# Fitting a minibinder to an acidic face of interleukin-15

Let's begin with a histidine. It sits on a helix of mouse interleukin-15, our target, at a site otherwise dominated by glutamates. Facing it is a minibinder of 93 residues. Every structure and binding effect we discuss comes from computation, not measurement.

Here is the target: NWIDVRYDLEKIESLIQSIHIDTTLYTDSDFHPSCKVTAMNCFLLELQVILHEYSNMTLNETVRNVLYLANSTLSSNKNVAESGCKECEELEEKTFTEFLQSFIRIVQMFINTS

And here is the starting binder: VTTFRVSAESARRKFPGALERAGSVSELPDFYIRRVARFLAHEFLEATGRDQSNDPSGRLYREHKDALIEEARRALAAILAGEESAEVALDVN

This is the structural model for those sequences.
């Protein structure tokens, strides 16, 4: 559920205090509610970049858990069509810290509307 | 058609883990190839005297997405094969 996703994202925030992450990620920091599923999918795709760029075991296991939980929770929304939304690669690149903060905000929105 | 070269050093600075660990382009998922294609759009703008601030909406990428994806696959293949740079061609109006 989205509460478990938020918990794991906060765990990642804590982990990166001791792990140096230089990667920037495409981040929807001003997502519109009519594009919330599109924005969430972009966050999940961008988070996968960490698995390709880093080999830290604890970070990657936590990232994989976020991806598993979020995709499982989204499965009821997979048929929702959204139009007029930006492609992930059209978003602004942000630091990983800024990316996580925005990711937590959209997860909180999903929690609040479920 | 405009051409420019992307250096292997520049690409490895942007994608260091993936380029160190992938044995071939086929090991990178489609979303990662799109990420490289977007990088090539930024490199094109820089090489032609514009920077990212001149195209903040990603219009060049959006308008030339399929071509940039094909160029990304080709450039990655060259870099993974050990070439020091890859030529990128983009047909802009």
């Amino acid at each position: 559920n989205w509460i478990d996703v938020r918990y794991d994202l906060e765990k990642i925030e804590s982990l990166i205090q001791s792990i140096h992450i230089d990667t920037t990620l495409y981040t929807d920091s001003d997502f519109h509610p009519s594009c919330k599923v599109t924005a969430m999918n972009c966050f999940l795709l961008e988070l996968q970049v960490i698995l390709h760029e880093y080999s830290n075991m604890t970070l990657n296991e936590t990232v994989r858990n976020v991806l598993y939980l979020a995709n499982s929770t989204l499965s009821s929304n997979k048929n929702v069509a959204e139009s007029g939304c930006k492609e992930c690669e059209e978003l602004e690149e942000k630091t990983f810290t800024e990316f996580l903060q925005s990711f937590i905000r959209i997860v909180q929105m999903f929690i609040n509307t479920s | 058609v405009t051409t420019f070269r992307v250096s292997a050093e520049s690409a490895r600075r942007k994608f260091p883990g993936a380029l160190e660990r992938a044995g071939s382009v086929s090991e990178l998922p489609d979303f990662y190839i799109r990420r490289v294609a977007r990088f090539l759009a930024h490199e094109f703008l820089e090489a032609t005297g514009r920077d990212q601030s001149n195209d903040p909406s990603g219009r060049l990428y959006r308008e030339h997405k399929d071509a940039l994806i094909e160029e990304a696959r080709r450039a990655l293949a060259a870099i993974l094969a050990g070439e020091e740079s890859a030529e990128v061609a983009l047909d802009v109006n």

Our histidine is the target's His52, and it shares its helix with Leu45, Glu46, Gln48, Val49 and Glu53. The site also takes in a loop from Asp22 to Tyr26 and an acidic stretch from Glu87 to Glu93. Each mutant is made from, and compared with, the best design so far, which I'll call the template.

## The acidic stretch and the histidine's helix

Our first mutant combines R38K, N54H and P56A. The binder's Arg38, on helix 3, lies against the target's Tyr26 and Glu89 and hydrogen bonds to the Glu89 backbone. On binder helix 4, Asn54 has no lasting contact and Pro56 only grazes the target's Glu90.

With these substitutions in place, the target is predicted to be engaged better than by the starting binder, so this becomes the template. Lys38 keeps the Glu89 contacts but leaves Tyr26, which the binder's Arg35 now touches. His54 bonds to the target's Glu90 backbone and rests on Leu91 and Glu92, while Ala56 stays clear. We cannot credit any one substitution.

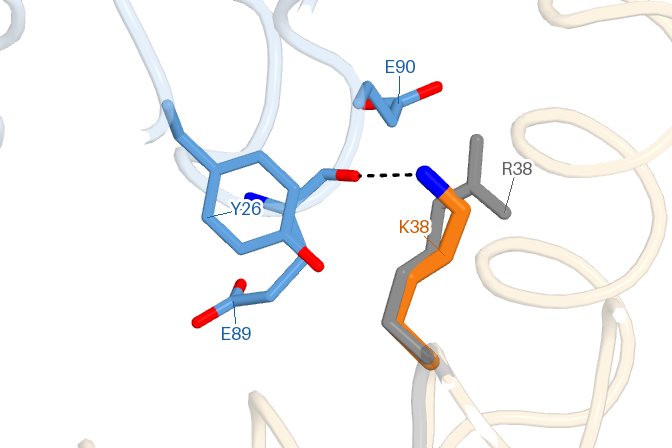
R38K near the target's Tyr26, Glu89 and Glu90, with the old side chain gray, the new one orange and target residues blue. Here and below, any dashes link polar atoms that lie close in one sampled model; the description keeps to bonds found in a majority of the models.

Next come P16H, A18K and F31S. On binder helix 2, Pro16 brushes the target's Glu53, and Ala18 sits against His52, its backbone bonding to His52 and Glu53. Phe31, on helix 3, covers the target's Leu45, Gln48 and Val49.

Computationally, this mutant binds very unfavorably compared with the template. It cannot be placed reliably on the target, so we have no new contacts to read. Crowding at position 18 or lost nonpolar contact at 31 could contribute, but the effects are entangled.

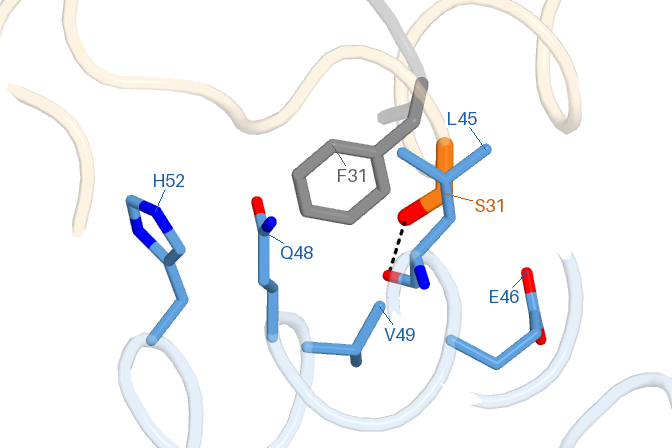
F31S with the target's Leu45, Gln48, Val49 and His52.

Now take G17R. The binder's Gly17, on helix 2, offers just a backbone hydrogen bond to the target's Glu53.

The model says G17R strengthens the interface, and we carry it forward. Arg17 keeps that bond, forms salt bridges with the target's Asp22 and Glu53, and lies along Glu53 and Tyr54, although the binder's Ala18 loses hold of His52. A long, positive side chain plausibly reaches acidic groups that glycine cannot.

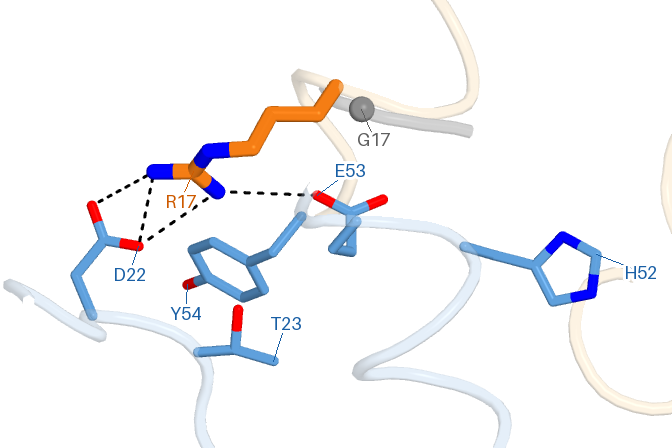
G17R with the target's Asp22, Glu53 and Tyr54.

## The center of the site and its flanks

Consider R35Y, on binder helix 3. Arg35 forms a salt bridge with the target's Glu46, bonds to the Thr24 backbone, and leans on Tyr26 and Val49.

With R35Y in place, modelled engagement is worse than the template's. Tyr35 touches Glu46 and Tyr26, hydrogen bonding to the former and to the backbone of the latter, while the binder's Arg17 loses its salt bridges. A neutral hydroxyl is probably a poor replacement for a positive charge beside Glu46.

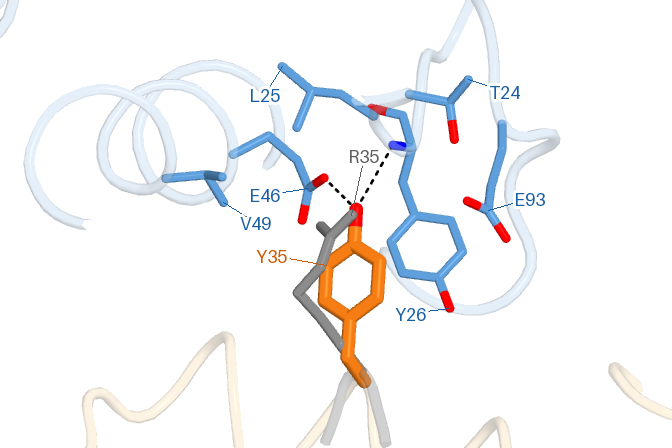
R35Y with the target's Thr24, Tyr26, Glu46 and Val49.

On helix 4 we have H54S. The binder's His54 bonds to the target's Glu90 backbone and contacts Leu91 and Glu92.

In the computation, the serine mutant binds less favorably than the template. Ser54 only skims Glu90 and Glu92, which suggests that it is too short to make the hydrogen bond.

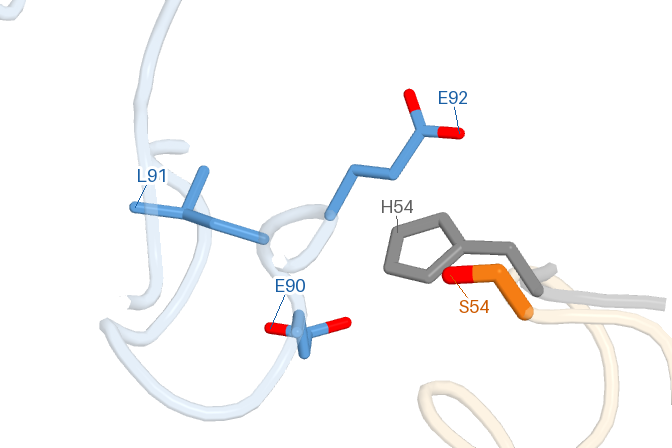
H54S with the target's Glu90, Leu91 and Glu92.

What about R17S? The binder's Arg17 pairs with the target's Asp22 and Glu53 and rests against Tyr54.

The model says the interface is about as strong as before, and the template keeps arginine. Ser17 has no salt bridges, but hydrogen bonds to both the side chain and backbone of Glu53. Those close polar contacts may make up for the missing charge here.

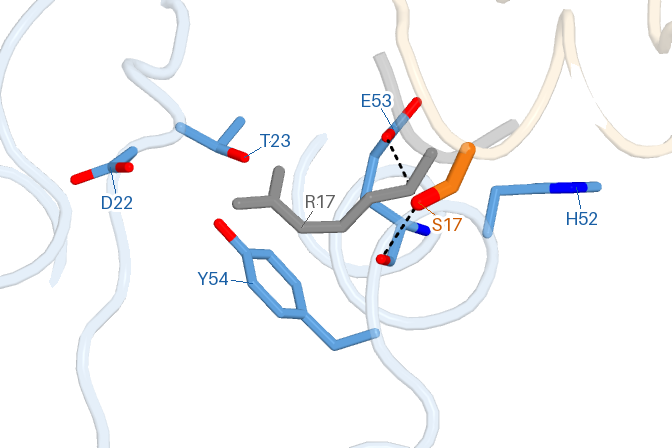
R17S with the target's Asp22, Glu53 and Tyr54.

Here is a mutant with G23S, Y32H and G58A. In the binder, the loop residue Gly23 has no regular partner, Tyr32 on helix 3 hydrogen bonds to the target's Glu53, and Gly58 on helix 4 just reaches Glu90.

Computationally, it binds comparably to the template, which stays unchanged. Ser23 remains free, His32 only brushes the target's His52 and Glu53, and Ala58 settles against Glu90. Each substitution may matter little, or small gains and losses may cancel.

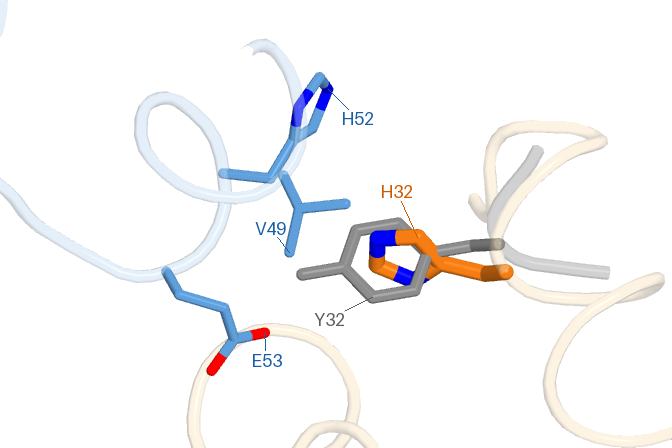
Y32H with the target's Val49, His52 and Glu53.

Over on binder helix 1, K14L replaces a lysine that forms a salt bridge with the target's Glu93.

With K14L in place, the target is predicted to be engaged about as well as by the template, so Lys14 stays. Leu14 makes no persistent contact, while the binder's Tyr32 and Tyr61 pick some up. The bridge appears dispensable, perhaps because exposed charges are already well served by water.

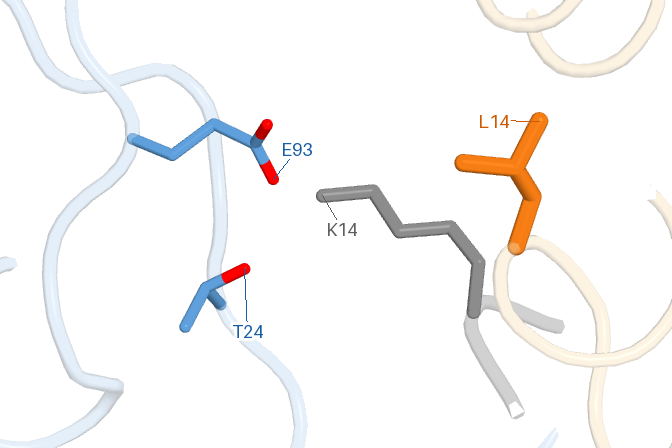
K14L with the target's Thr24 and Glu93.

## The aromatic contacts

Y61W changes a ring on binder helix 4, where Tyr61 lies against the target's Glu89.

The computed binding of this mutant compares unfavorably with the template's. Trp61 keeps that contact and adds a hydrogen bond to the target's Glu87, but the binder's Arg17 loses its salt bridges. Those also vanish in K14L without a clear penalty, so the contacts don't explain this result.

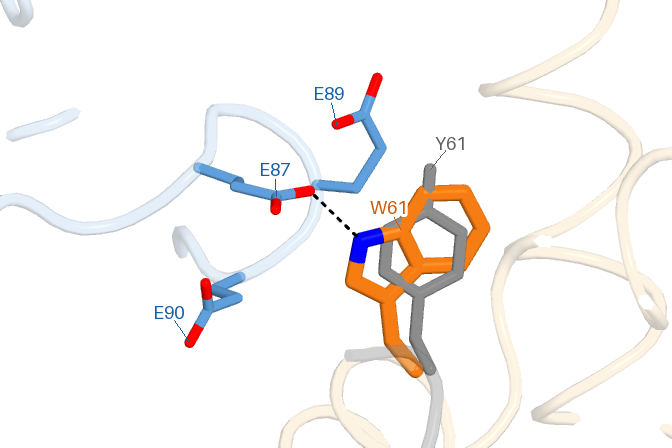
Y61W with the target's Glu87, Glu89 and Glu90.

Now Y32H appears with H64R and E70A. The binder's Tyr32 bonds to the target's Glu53, whereas His64 and Glu70, on binder helix 4, have no stable contact across the interface.

The model says these substitutions leave the interface about as good, and they are not carried forward. His32 rests on the target's His52, and Arg64 and Ala70 stay out of contact. Both mutants containing Y32H hold their ground, suggesting that the tyrosine's hydrogen bond is not essential.

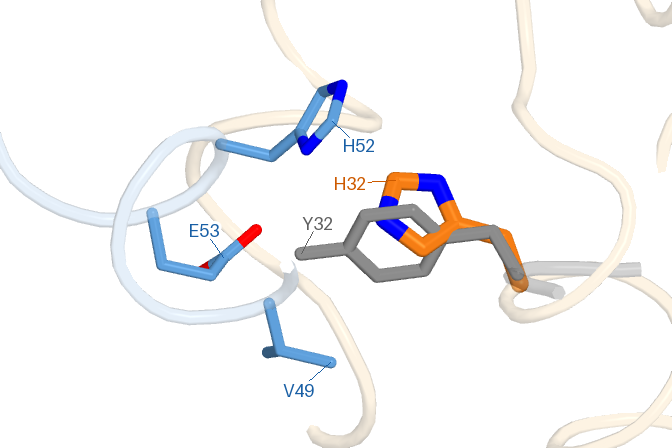
Y32H beside the target's Val49, His52 and Glu53.

With F31L we return to the binder's Phe31, whose ring now spans the target's Leu45, Gln48, Val49 and His52.

With leucine there, predicted engagement roughly matches the template's, and Phe31 is retained. Leu31 touches only Val49, which the binder's Tyr32 now reaches too. A smaller nonpolar side chain seems sufficient on this patch.

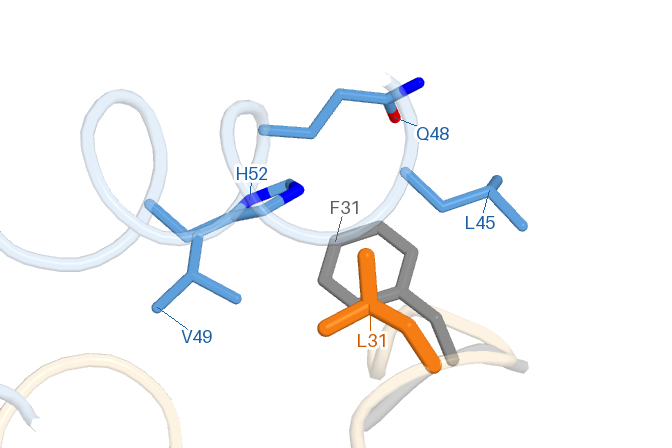
F31L with the target's Leu45, Gln48, Val49 and His52.

K14F puts a ring on binder helix 1, in place of the lysine paired with the target's Glu93.

Computationally, this mutant binds less well than the template. Phe14 finds no lasting partner; elsewhere, the binder's Tyr32 loses its bond to Glu53 and Phe31 leaves Gln48. Since leucine gives up the same salt bridge at no clear cost, I suspect the bulky ring disturbs its neighbors.

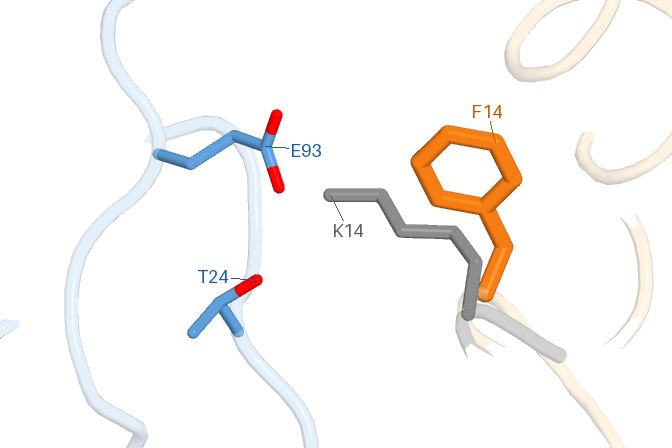
K14F with the target's Thr24 and Glu93.

## Around the glutamates

Look now at R34S, on binder helix 3. Arg34 lies along the target's Glu89 and forms a salt bridge with it.

The model says R34S greatly weakens the interface. Ser34 still touches Glu89, but the charge pairing is gone, and no contact is lost elsewhere. That points to the positive charge as the thing this position supplies.

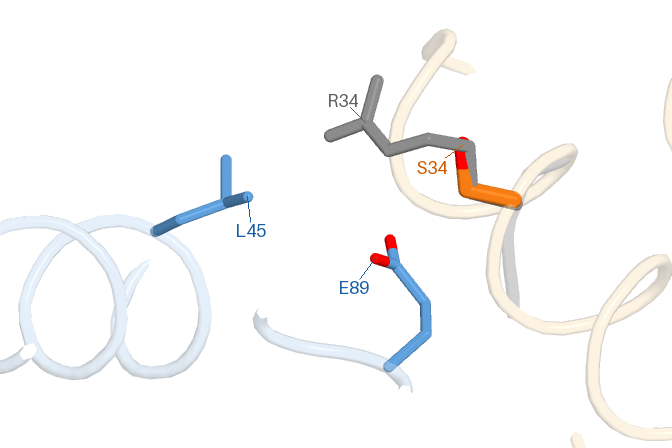
R34S with the target's Leu45 and Glu89.

A18N takes us to binder helix 2, where Ala18 bonds through its backbone to the target's Glu53.

With A18N in place, the target is predicted to be engaged worse than by the template. Asn18 keeps that bond and adds one from its side chain to Glu53, but the binder's Arg17 loses Asp22 and Tyr54, and Phe31 loses Gln48. A larger residue may fit awkwardly so close to the target's helix.

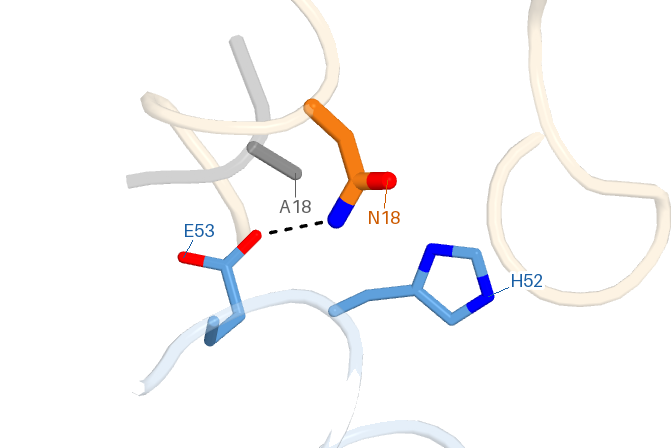
A18N with the target's His52 and Glu53.

In the preceding binder loop, F15H replaces a phenylalanine that makes only glancing contact with the target's Glu53.

By computation, the histidine mutant binds unfavorably relative to the template. His15 lies against the target's Val49 and Glu53, while Arg17 again sheds its salt bridges. The contacts give no clear cause, though a polar ring may support this part of the binder less well.

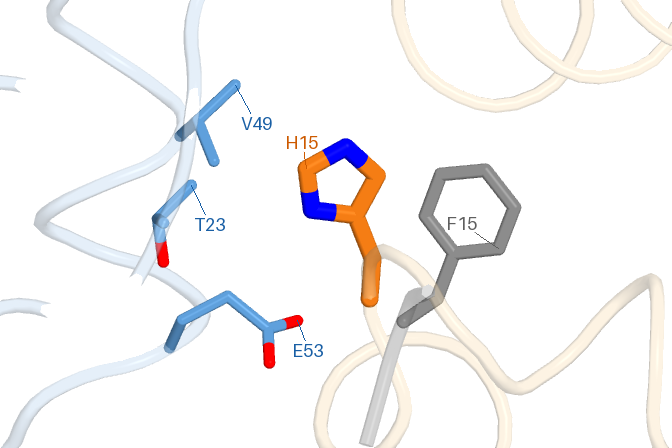
F15H with the target's Thr23, Val49 and Glu53.

R35L brings us back to the binder's Arg35, which links the target's Glu46 and Val49 with Thr24 and Tyr26 in the loop.

The model says R35L weakens the interface severely, and it finds no trustworthy arrangement for the complex. Leucine's side chain offers neither charge nor hydrogen bonds. Tyrosine, which lacks the charge but can still bond, costs less, so both properties probably matter.

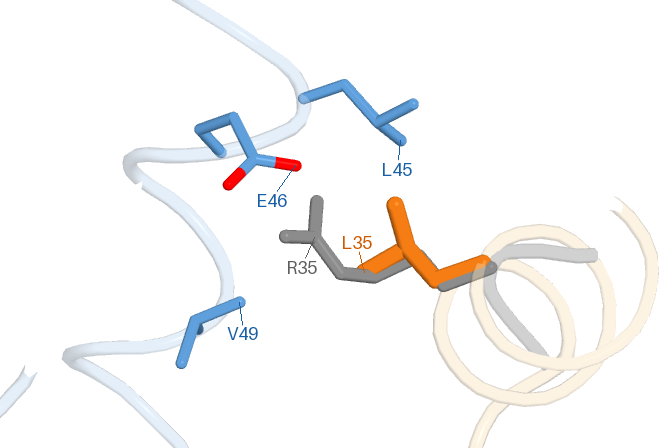
R35L, with the old binder laid onto the new pose, near the target's Leu45, Glu46 and Val49.

## The loops at the edges

H54N restores the starting residue on binder helix 4. His54, you'll recall, bonds to the target's Glu90 backbone and touches Leu91 and Glu92.

With H54N in place, modelled engagement is better than the template's, and this mutant takes over. Asn54 keeps the backbone bond and the Glu92 contact, neither of which it holds in the starting design, and lets go of Leu91. It may have the reach that serine lacks with less bulk than histidine. The first mutant's gain therefore probably owes more to R38K, P56A or both than to N54H.

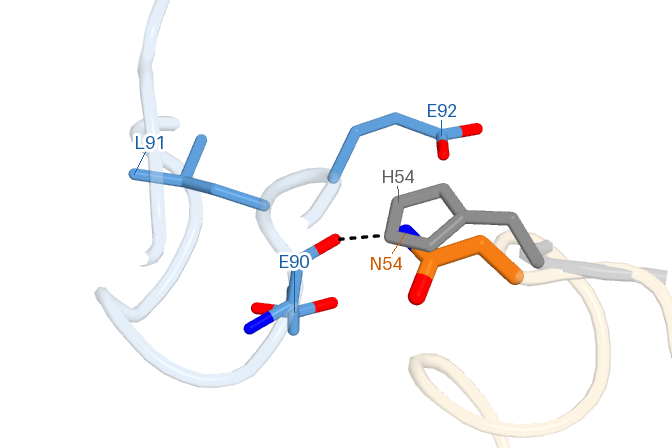
H54N with the target's Glu90, Leu91 and Glu92.

On this template we meet R17S again. The binder's Arg17 bridges to the target's Asp22 and Glu53, touches Tyr54, and now also bonds to the Glu53 backbone.

Computationally, the serine mutant binds unfavorably compared with the template. Ser17 keeps only its own backbone bond and some packing against Glu53. The extra hydrogen bonds that serine makes in the His54 background are absent, which may be why the same substitution carries a cost here.

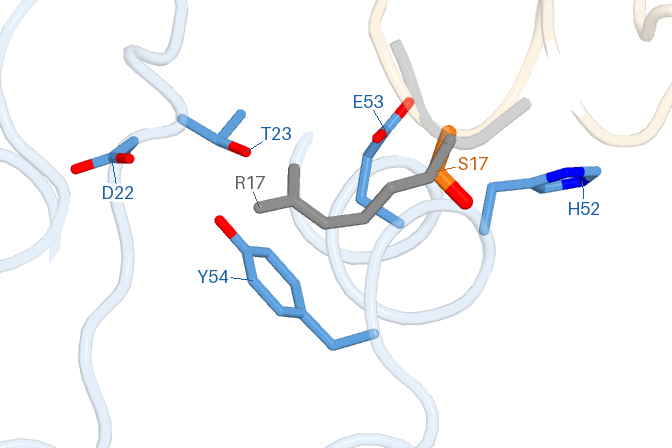
R17S beside the target's Asp22, Glu53 and Tyr54.

## The interface as a whole

The best design is the H54N mutant, which differs from the start by G17R, R38K and P56A and is predicted to bind far better.

Here is its sequence: VTTFRVSAESARRKFPRALERAGSVSELPDFYIRRVAKFLAHEFLEATGRDQSNDASGRLYREHKDALIEEARRALAAILAGEESAEVALDVN

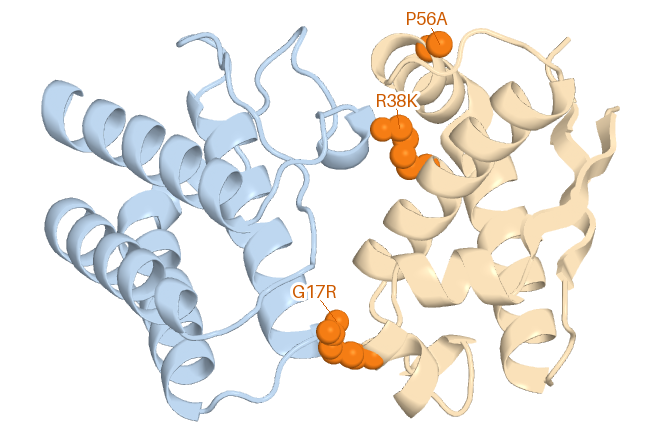
The whole final complex, with the target pale blue, the binder pale orange and the side chains that differ from the start as orange spheres.

So what does this target want? The predictions favor well-placed positive charge, above all the binder's Arg34 against the target's Glu89, and Arg35 between Glu46, Glu93 and the Thr24 backbone. At the edges, they favor arginine at binder position 17, reaching Asp22 and Glu53, and asparagine at 54, bonding to the Glu90 backbone. The binder's Lys38, Arg62 and Lys65 also face the acidic stretch, though none is tested alone.

There is more latitude at binder position 31, where phenylalanine or leucine can cover the target's Val49, and apparently at 32, with tyrosine or histidine. The predictions argue against uncharged replacements at 34 and 35, serine at 54, asparagine for the small Ala18, histidine for Phe15, phenylalanine at 14 and tryptophan at 61. An added hydrogen bond is no guarantee of better predicted binding, so keep the central charge pairs and judge each substitution in the design that carries it.